Target, a TIR domain-containing protein: MTRTVFLSFAAEDQWLASALRSEAEHRGGGLEFRDSAVWEPFGRARRAHVERLLRACSATICLVGKTTWRSDAVNWEIRKSRQLGKRVIAVRLSPEVSRFPEALIKPGVTVLPRDIEEVARALDVAA

Starting nanobody binder, numbered sequentially along the chain: QVQLVESGGGSVQAGGSLRLSCAASGNISGVVRMGWFRQGPGKEREGVASIIRSTGTTYYTDSVKGRFTISQDNAKNTIYLQMNSLKPEDTAMYFCAGDAYRRDPLGSGKSTMYWGRGTQVTVSS

Predicted structure:
């Protein structure tokens, strides 16, 4: 059973997001990531596309880097995910990251290191 | 498939410079972003720099801003990393990577990441 997960991240972190997707591919099934094209402007058309993706995903992961906290796109994606009843998990892209998007700050939010096995475990995805 | 071949690694004294190259071959039409990761001894692989092939827009990790410059020559399907003012902490295996992202007309996306074998950069005190 494949779990499809939306990745929310700031444009500068796309390089790490792509690497994490590659790790999921090599892990061998069960976990599939989706995102919107973060290099494109965050406007009405992109927001409509993201909402369609979120409805099709079982969960949202926010990849938190140094500038993620101030990303309007990330904050909107997290708020929309919660509005749609999707589970939201945070992944800290490096140990020194301390600022989180306002939309992500909630008691009990799961925060994980950048580790595909930790992510898979949190989402109950068998290897 | 896409093949990525790095070159230009080596040893240099602190303060020195190196220029890395990565030549891409194969079916590269879907590759939207190319760039560099590095992995130092006992450390996690980290992103260094990347460039969007269509726009030339660049991104750098903070620790290399002002010292490293990524560039591309699309006629040769090659990217470069000019590394100036090198420090011992820049010592790592440097990997070229290419992100082949496709969005279908219905909005669903798929990404395939291609990796080179890596080239060693060693910076001595």
């Amino acid at each position: 059973m494949t779990r499809t997960v939306f990745l929310s991240f700031a444009a500068e972190d796309q390089w790490l997001a792509s690497a994490l997707r590659s790790e999921a591919e090599h892990r061998g099934g069960g976990l599939e990531f989706r995102d919107s094209a973060v290099w494109e402007p965050f406007g009405r058309a992109r927001r409509a596309h993201v909402e369609r993706l979120l409805r099709a995903c079982s969960a949202t992961i926010c990849l938190v880097g140094k500038t993620t906290w101030r990303s309007d796109a990330v904050n909107w994606e997290i708020r929309k995910s919660r509005q749609l009843g999707k589970r939201v998990i945070a992944v800290r892209l490096s140990p020194e990251v301390s600022r989180f998007p306002e939309a992500l700050i909630k008691p009990g939010v799961t925060v994980l290191p950048r580790d595909i096995e930790e992510v898979a475990r949190a989402l109950d995805v068998a290897a | 498939q896409v093949q990525l071949v790095e070159s230009g690694g080596g040893s240099v004294q602190a303060g020195g410079s190196l220029r890395l190259s990565c030549a891409a071959s194969g079916n590269i039409s879907g590759v939207v972003r190319m760039g560099w990761f590095r992995q130092g001894p006992g450390k996690e692989r980290e992103g260094v720099a990347s460039i969007i092939r269509s726009t030339g827009t660049t991104y750098y990790t903070d620790s290399v801003k002002g010292r490293f410059t990524i560039s591309q020559d699309n006629a040769k399907n090659t990217i470069y990393l000019q590394m100036n003012s090198l420090k011992p902490e820049d010592t790592a295996m440097y990997f070229c990577a290419g992100d082949a992202y496709r969005r279908d007309p219905l909005g669903s996306g798929k990404s395939t990441m291609y990796w080179g074998r890596g080239t060693q950069v060693t910076v001595s005190s």

All structures and effects on binding here are computed predictions, and none was measured by experiment.

## Mutant 1: Y101G

Y101G, in the binder's CDR3, is predicted to be very harmful relative to the starting design. Y101 rests against target W39, whereas the glycine mutant has no reliably modelled binding arrangement. Removing the side chain probably costs that packing and loosens the loop.

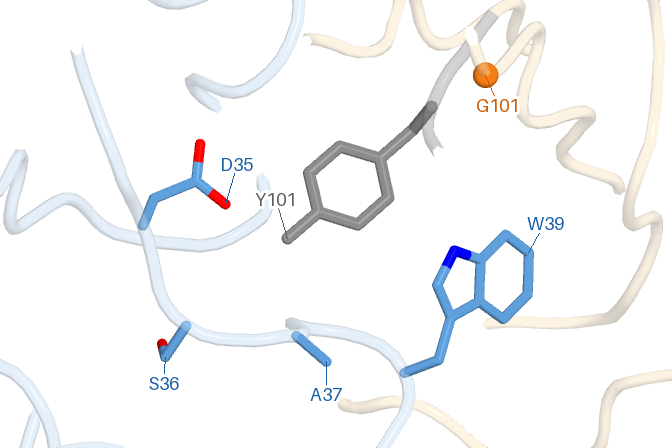
Y101G, with the old side chain in gray, the new residue in orange, and target D35, S36, A37 and W39 in blue. Throughout, dashed lines are the polar contacts of just the one model drawn; the discussion ignores those that don't recur across predictions.

## Mutant 2: S50E

In CDR2, S50E is also predicted to be very harmful. The small serine sits against target W15, and with glutamate the complex becomes uncertain. A longer, charged side chain may be hard to accommodate beside the indole ring.

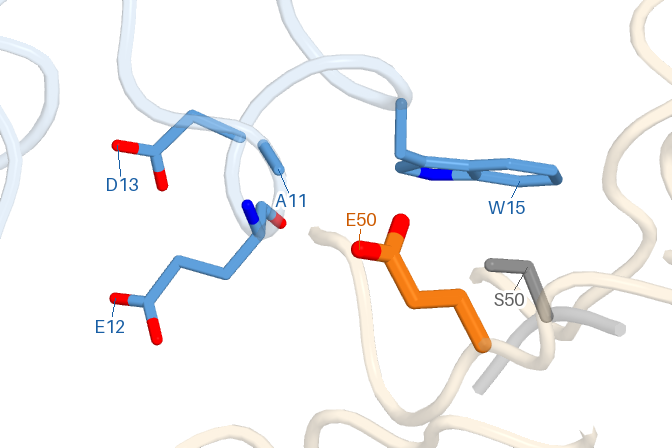
S50E with target A11, E12, D13 and W15.

## Mutant 3: A97P

The prediction for A97P, in CDR3, is strongly harmful. A97 also contacts target W15, but the proline mutant cannot be placed on the target with confidence. Proline restricts the backbone and lacks an amide hydrogen, so it may distort the surface that receives W15.

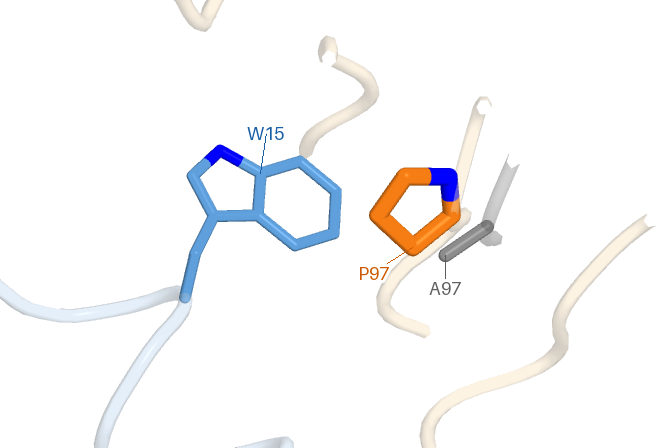
A97P beside target W15.

## Mutant 4: G35R

The CDR1 substitution G35R is predicted to be severely harmful. G35 only grazes target W15, and arginine leaves no dependable model of the complex. Glycine's value may lie in the room it leaves for the target's ring.

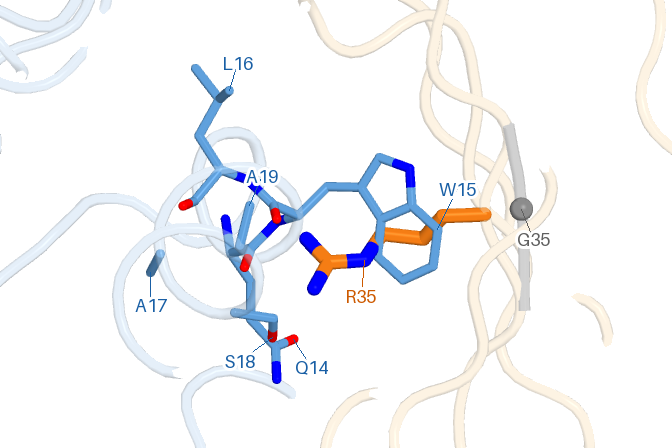
G35R laid onto the earlier design's pose, with target residues Q14 through A19.

## Mutant 5: R33E

Reversing a CDR1 charge with R33E is predicted to be very harmful. R33 hydrogen-bonds to target Q14 and lies against both Q14 and W15; the mutant's placement is unresolved. Glutamate may offer too little nonpolar surface here while bringing a carboxylate close to the ring.

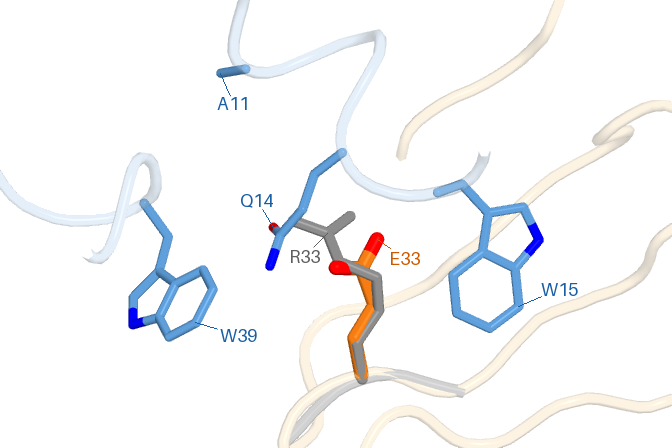
R33E superimposed on the earlier design's pose, with target A11, Q14, W15 and W39.

## Mutant 6: D99E

D99E, in CDR3, comes out as harmful in the prediction. D99 hydrogen-bonds to S18 on a target helix, and no trustworthy arrangement emerges with glutamate. The charge is unchanged, which suggests that the extra methylene spoils the fit of this polar contact.

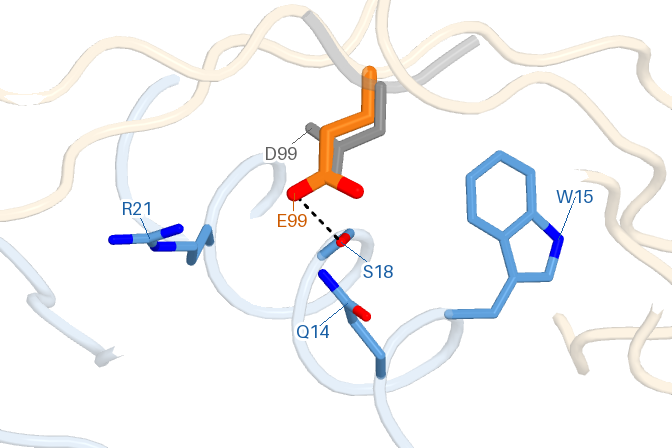
D99E with target Q14, W15, S18 and R21.

## Mutant 7: V32I

Enlarging a CDR1 residue with V32I is predicted to be harmful. V32 has no consistent contact with the target, while isoleucine reaches target W39. That added contact does not explain the result, but it shows that touching more of the target need not improve a design.

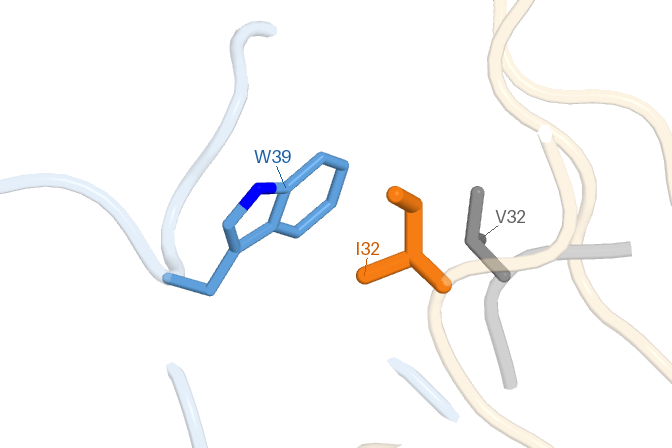
V32I beside target W39.

## Mutant 8: M113F

A harmful effect is predicted for M113F in CDR3. Methionine lies along a target helix, touching W15, S18, A19 and S22, whereas the phenylalanine mutant has no well-defined placement. A flexible chain probably follows this surface better than a rigid ring.

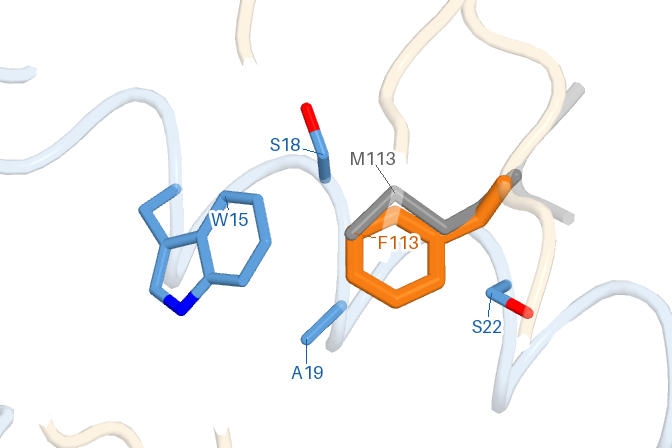
M113F with target W15, S18, A19 and S22.

## Mutant 9: G35E

G35E is predicted to be very harmful. Glycine's light touch on target W15 gives way to an uncertain complex, as it does with arginine. Since opposite charges fare alike, lack of room is a likelier cause than the sign of the charge.

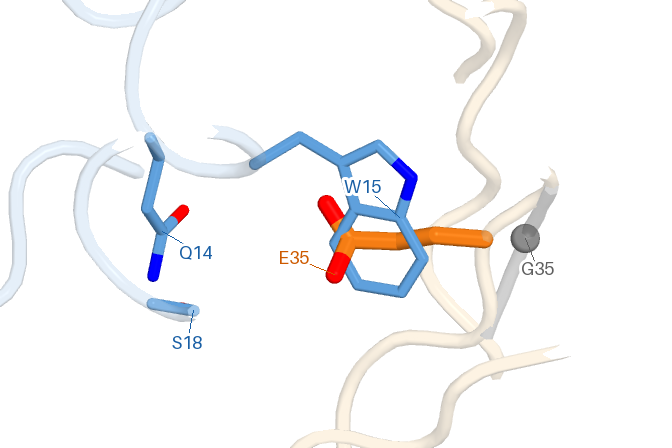
G35E laid onto the earlier design's pose, with target Q14, W15 and S18.

## Mutant 10: R103W

The CDR3 substitution R103W is predicted to be harmless, with no appreciable change. Neither side chain engages the target consistently, which may be why such different chemistry matters so little. The starting design remains the running best.

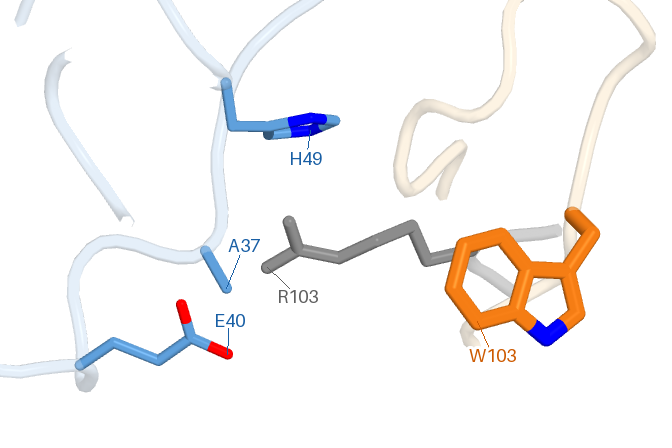
R103W with target A37, E40 and H49.

## Mutant 11: Y101R

Y101R is predicted to be helpful and becomes part of the running best. Like tyrosine, arginine lies against target W39, and it adds a salt bridge to D35 in a target loop. Glycine at this position could supply neither.

Elsewhere, binder L106 gains contact with target R34, and binder R33 loses its hydrogen bond to target Q14. The gains appear to outweigh both that loss and the new arginine's closeness to the positive charge of target R21.

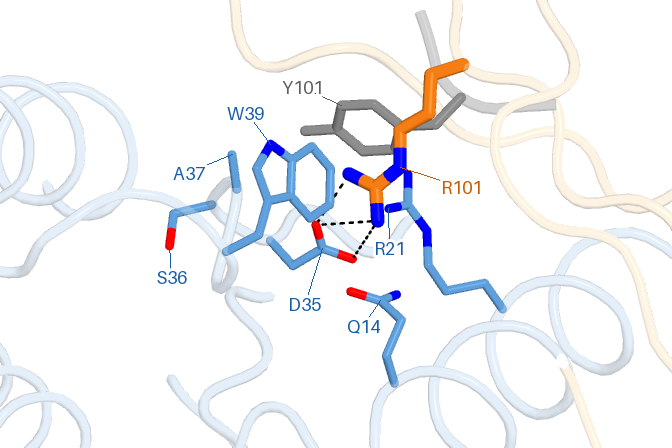
Y101R with target Q14, R21, D35, S36, A37 and W39.

## Mutant 12: G98T

Added to the Y101R design, G98T in CDR3 is predicted to be harmful and is dropped. Glycine brushes target W15, while threonine makes no lasting target contact. Binder R33 regains its hydrogen bond to target Q14 and binder K110 forms a salt bridge with target E32, but binder W115 loses its packing against target A19. The branched side chain may shift the loop at a cost that the new polar contacts do not repay.

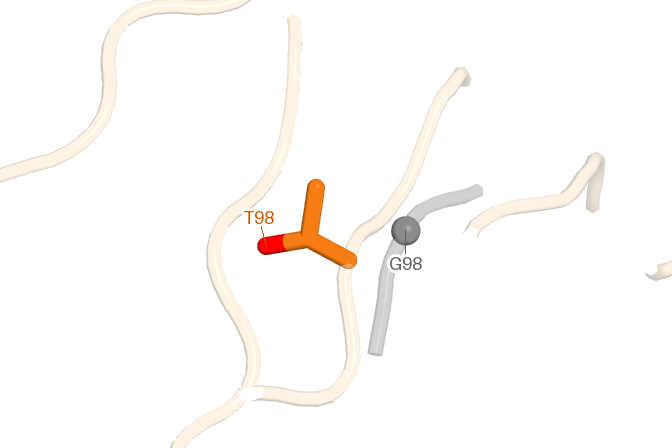
G98T, with no target residue close enough to be drawn.

## Mutant 13: S111G

The prediction for S111G, in CDR3, is helpful, and it joins Y101R in the running best. Serine rests against target R21, whereas glycine only skims R21 and E25. The gains lie elsewhere, in salt bridges from binder D99 to target R21 and from binder K110 to target E32. Removing the side chain plausibly gives these charged groups the space or backbone freedom to pair.

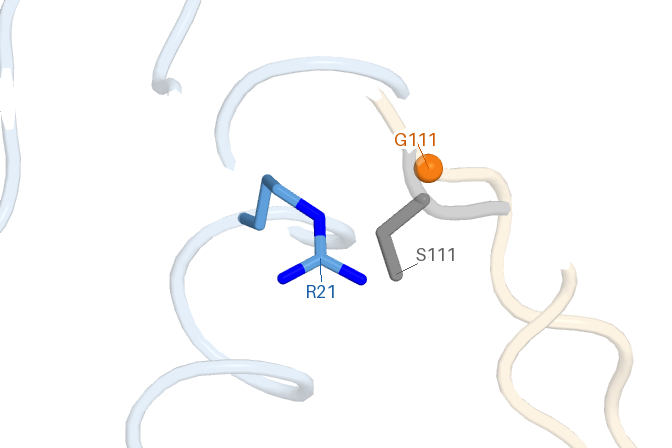
S111G beside target R21.

## Mutant 14: G35D

Against the new running best, G35D is predicted to be very harmful. Aspartate does not keep glycine's slight contact with target W15. That tryptophan also loses its packing with binder R33 and its hydrogen bond involving the backbone of binder W36, while binder F37 parts from target A19.

New contacts form between binder R33 and target S18, and between binder Y59 and target W15. The pattern suggests that even a short charged side chain displaces W15 from its seat.

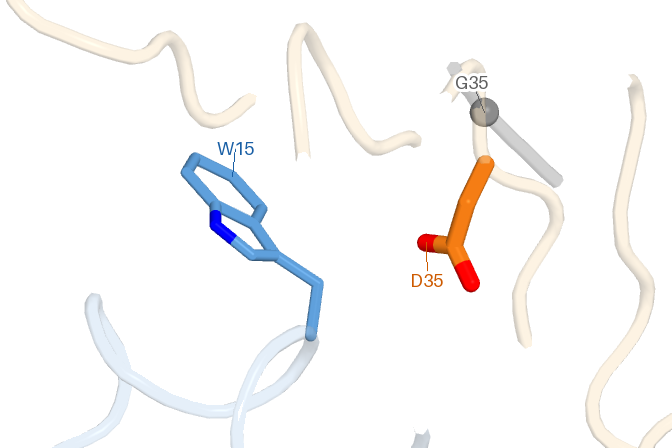
G35D beside target W15.

## Mutant 15: S50G

S50G is predicted to be strongly harmful. Serine's contact with target W15 is replaced by a complex too uncertain to interpret. Together with S50E, this suggests that the position needs a small side chain, with glutamate supplying too much bulk or charge and glycine too little support.

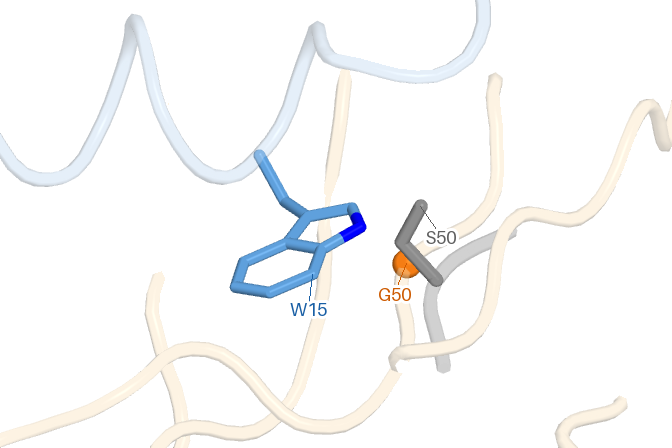
S50G beside target W15.

## Mutant 16: S108G

In CDR3, S108G is predicted to be harmless but essentially neutral, so it is not carried forward. S108 makes a backbone hydrogen bond with target H49, while glycine has only glancing contact with target D35, H49 and L53. Binder D104 gains packing against target R34, which may offset the lost bond.

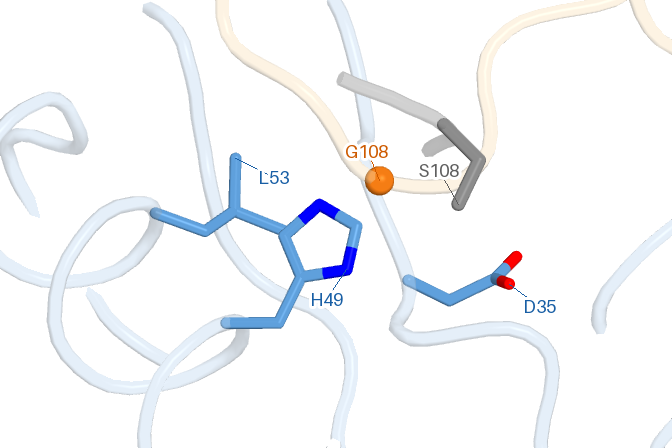
S108G with target D35, H49 and L53.

## Mutant 17: R33I

R33I is predicted to be helpful and enters the running best. Isoleucine keeps arginine's packing against target Q14 and W15 and also reaches target W39. Binder Y59 gains contact with target A11, although binder K110 loses its salt bridge to target E32 and binder W115 its contact with target A19.

R33 already lacks its hydrogen bond to target Q14 before this substitution, so its polar tip may have little to contribute. A hydrophobic side chain seems to suit the two tryptophans better than either arginine or glutamate.

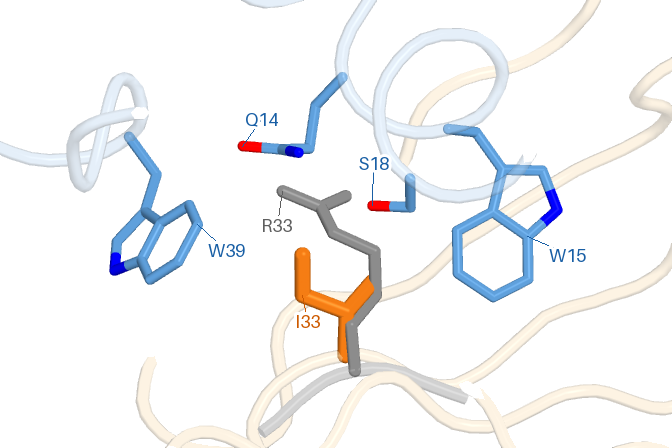
R33I with target Q14, W15, S18 and W39.

## Mutant 18: T55S

T55S, in CDR2, is predicted to be harmless, leaving the design about level with the running best. Neither threonine nor serine holds a contact with the target, so the methyl group probably matters little. T55 is retained.

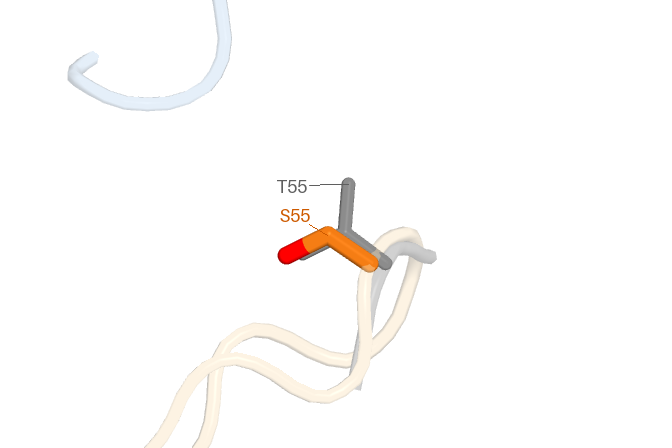
T55S, with no target residue near enough to be shown.

## The final design

The best design overall carries R33I, Y101R and S111G. It is predicted to be far better than the starting nanobody, and its interface is modelled with confidence.

Final sequence: QVQLVESGGGSVQAGGSLRLSCAASGNISGVVIMGWFRQGPGKEREGVASIIRSTGTTYYTDSVKGRFTISQDNAKNTIYLQMNSLKPEDTAMYFCAGDARRRDPLGSGKGTMYWGRGTQVTVSS

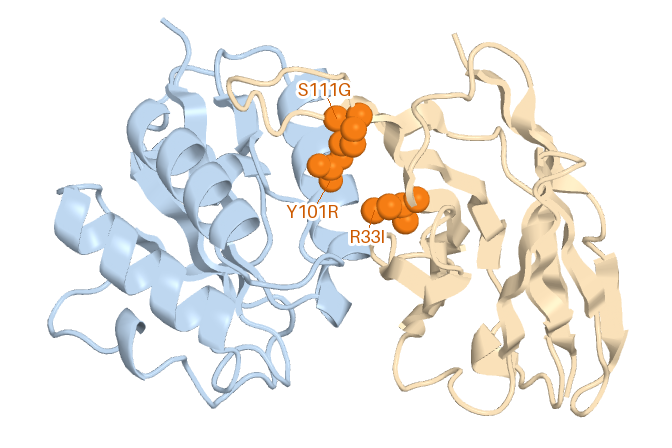
The whole final complex, with the target in pale blue, the binder in pale orange, and the side chains that differ from the start as orange spheres.

## What the target wants from a binder

The predictions favor, above all, a close fit around target W15. Binder I33, F37, S50, A97 and M113 pack against it, and binder W36 and A49 make backbone hydrogen bonds with it. Small residues appear essential here: glycine at 35 and 98, serine at 50 and alanine at 97. Flexible methionine is preferred at 113, along the target helix.

Target W39 favors aliphatic neighbors, supplied in the final binder by V32, I33 and I52. Isoleucine at 33 serves both target tryptophans.

On the polar side of the site, the predictions favor a short acid at binder 99 for target S18 and R21, and arginine at binder 101 for target D35. Glycine at binder 111 makes a backbone hydrogen bond with target R21 and seems to leave room for its salt bridge. The framework contributes too, with binder E44 paired to target R114 and binder D62 to target K66, though no mutant tests these pairs.

In the binder, the predictions argue most strongly against charged side chains at 35, glutamate at 33 or 50, glycine at 50 or 101, and proline at 97. Modest enlargements at 32, 98, 99 and 113 are also disfavored, even when they add a contact. The substitutions tried at 55, 103 and 108 make little predicted difference.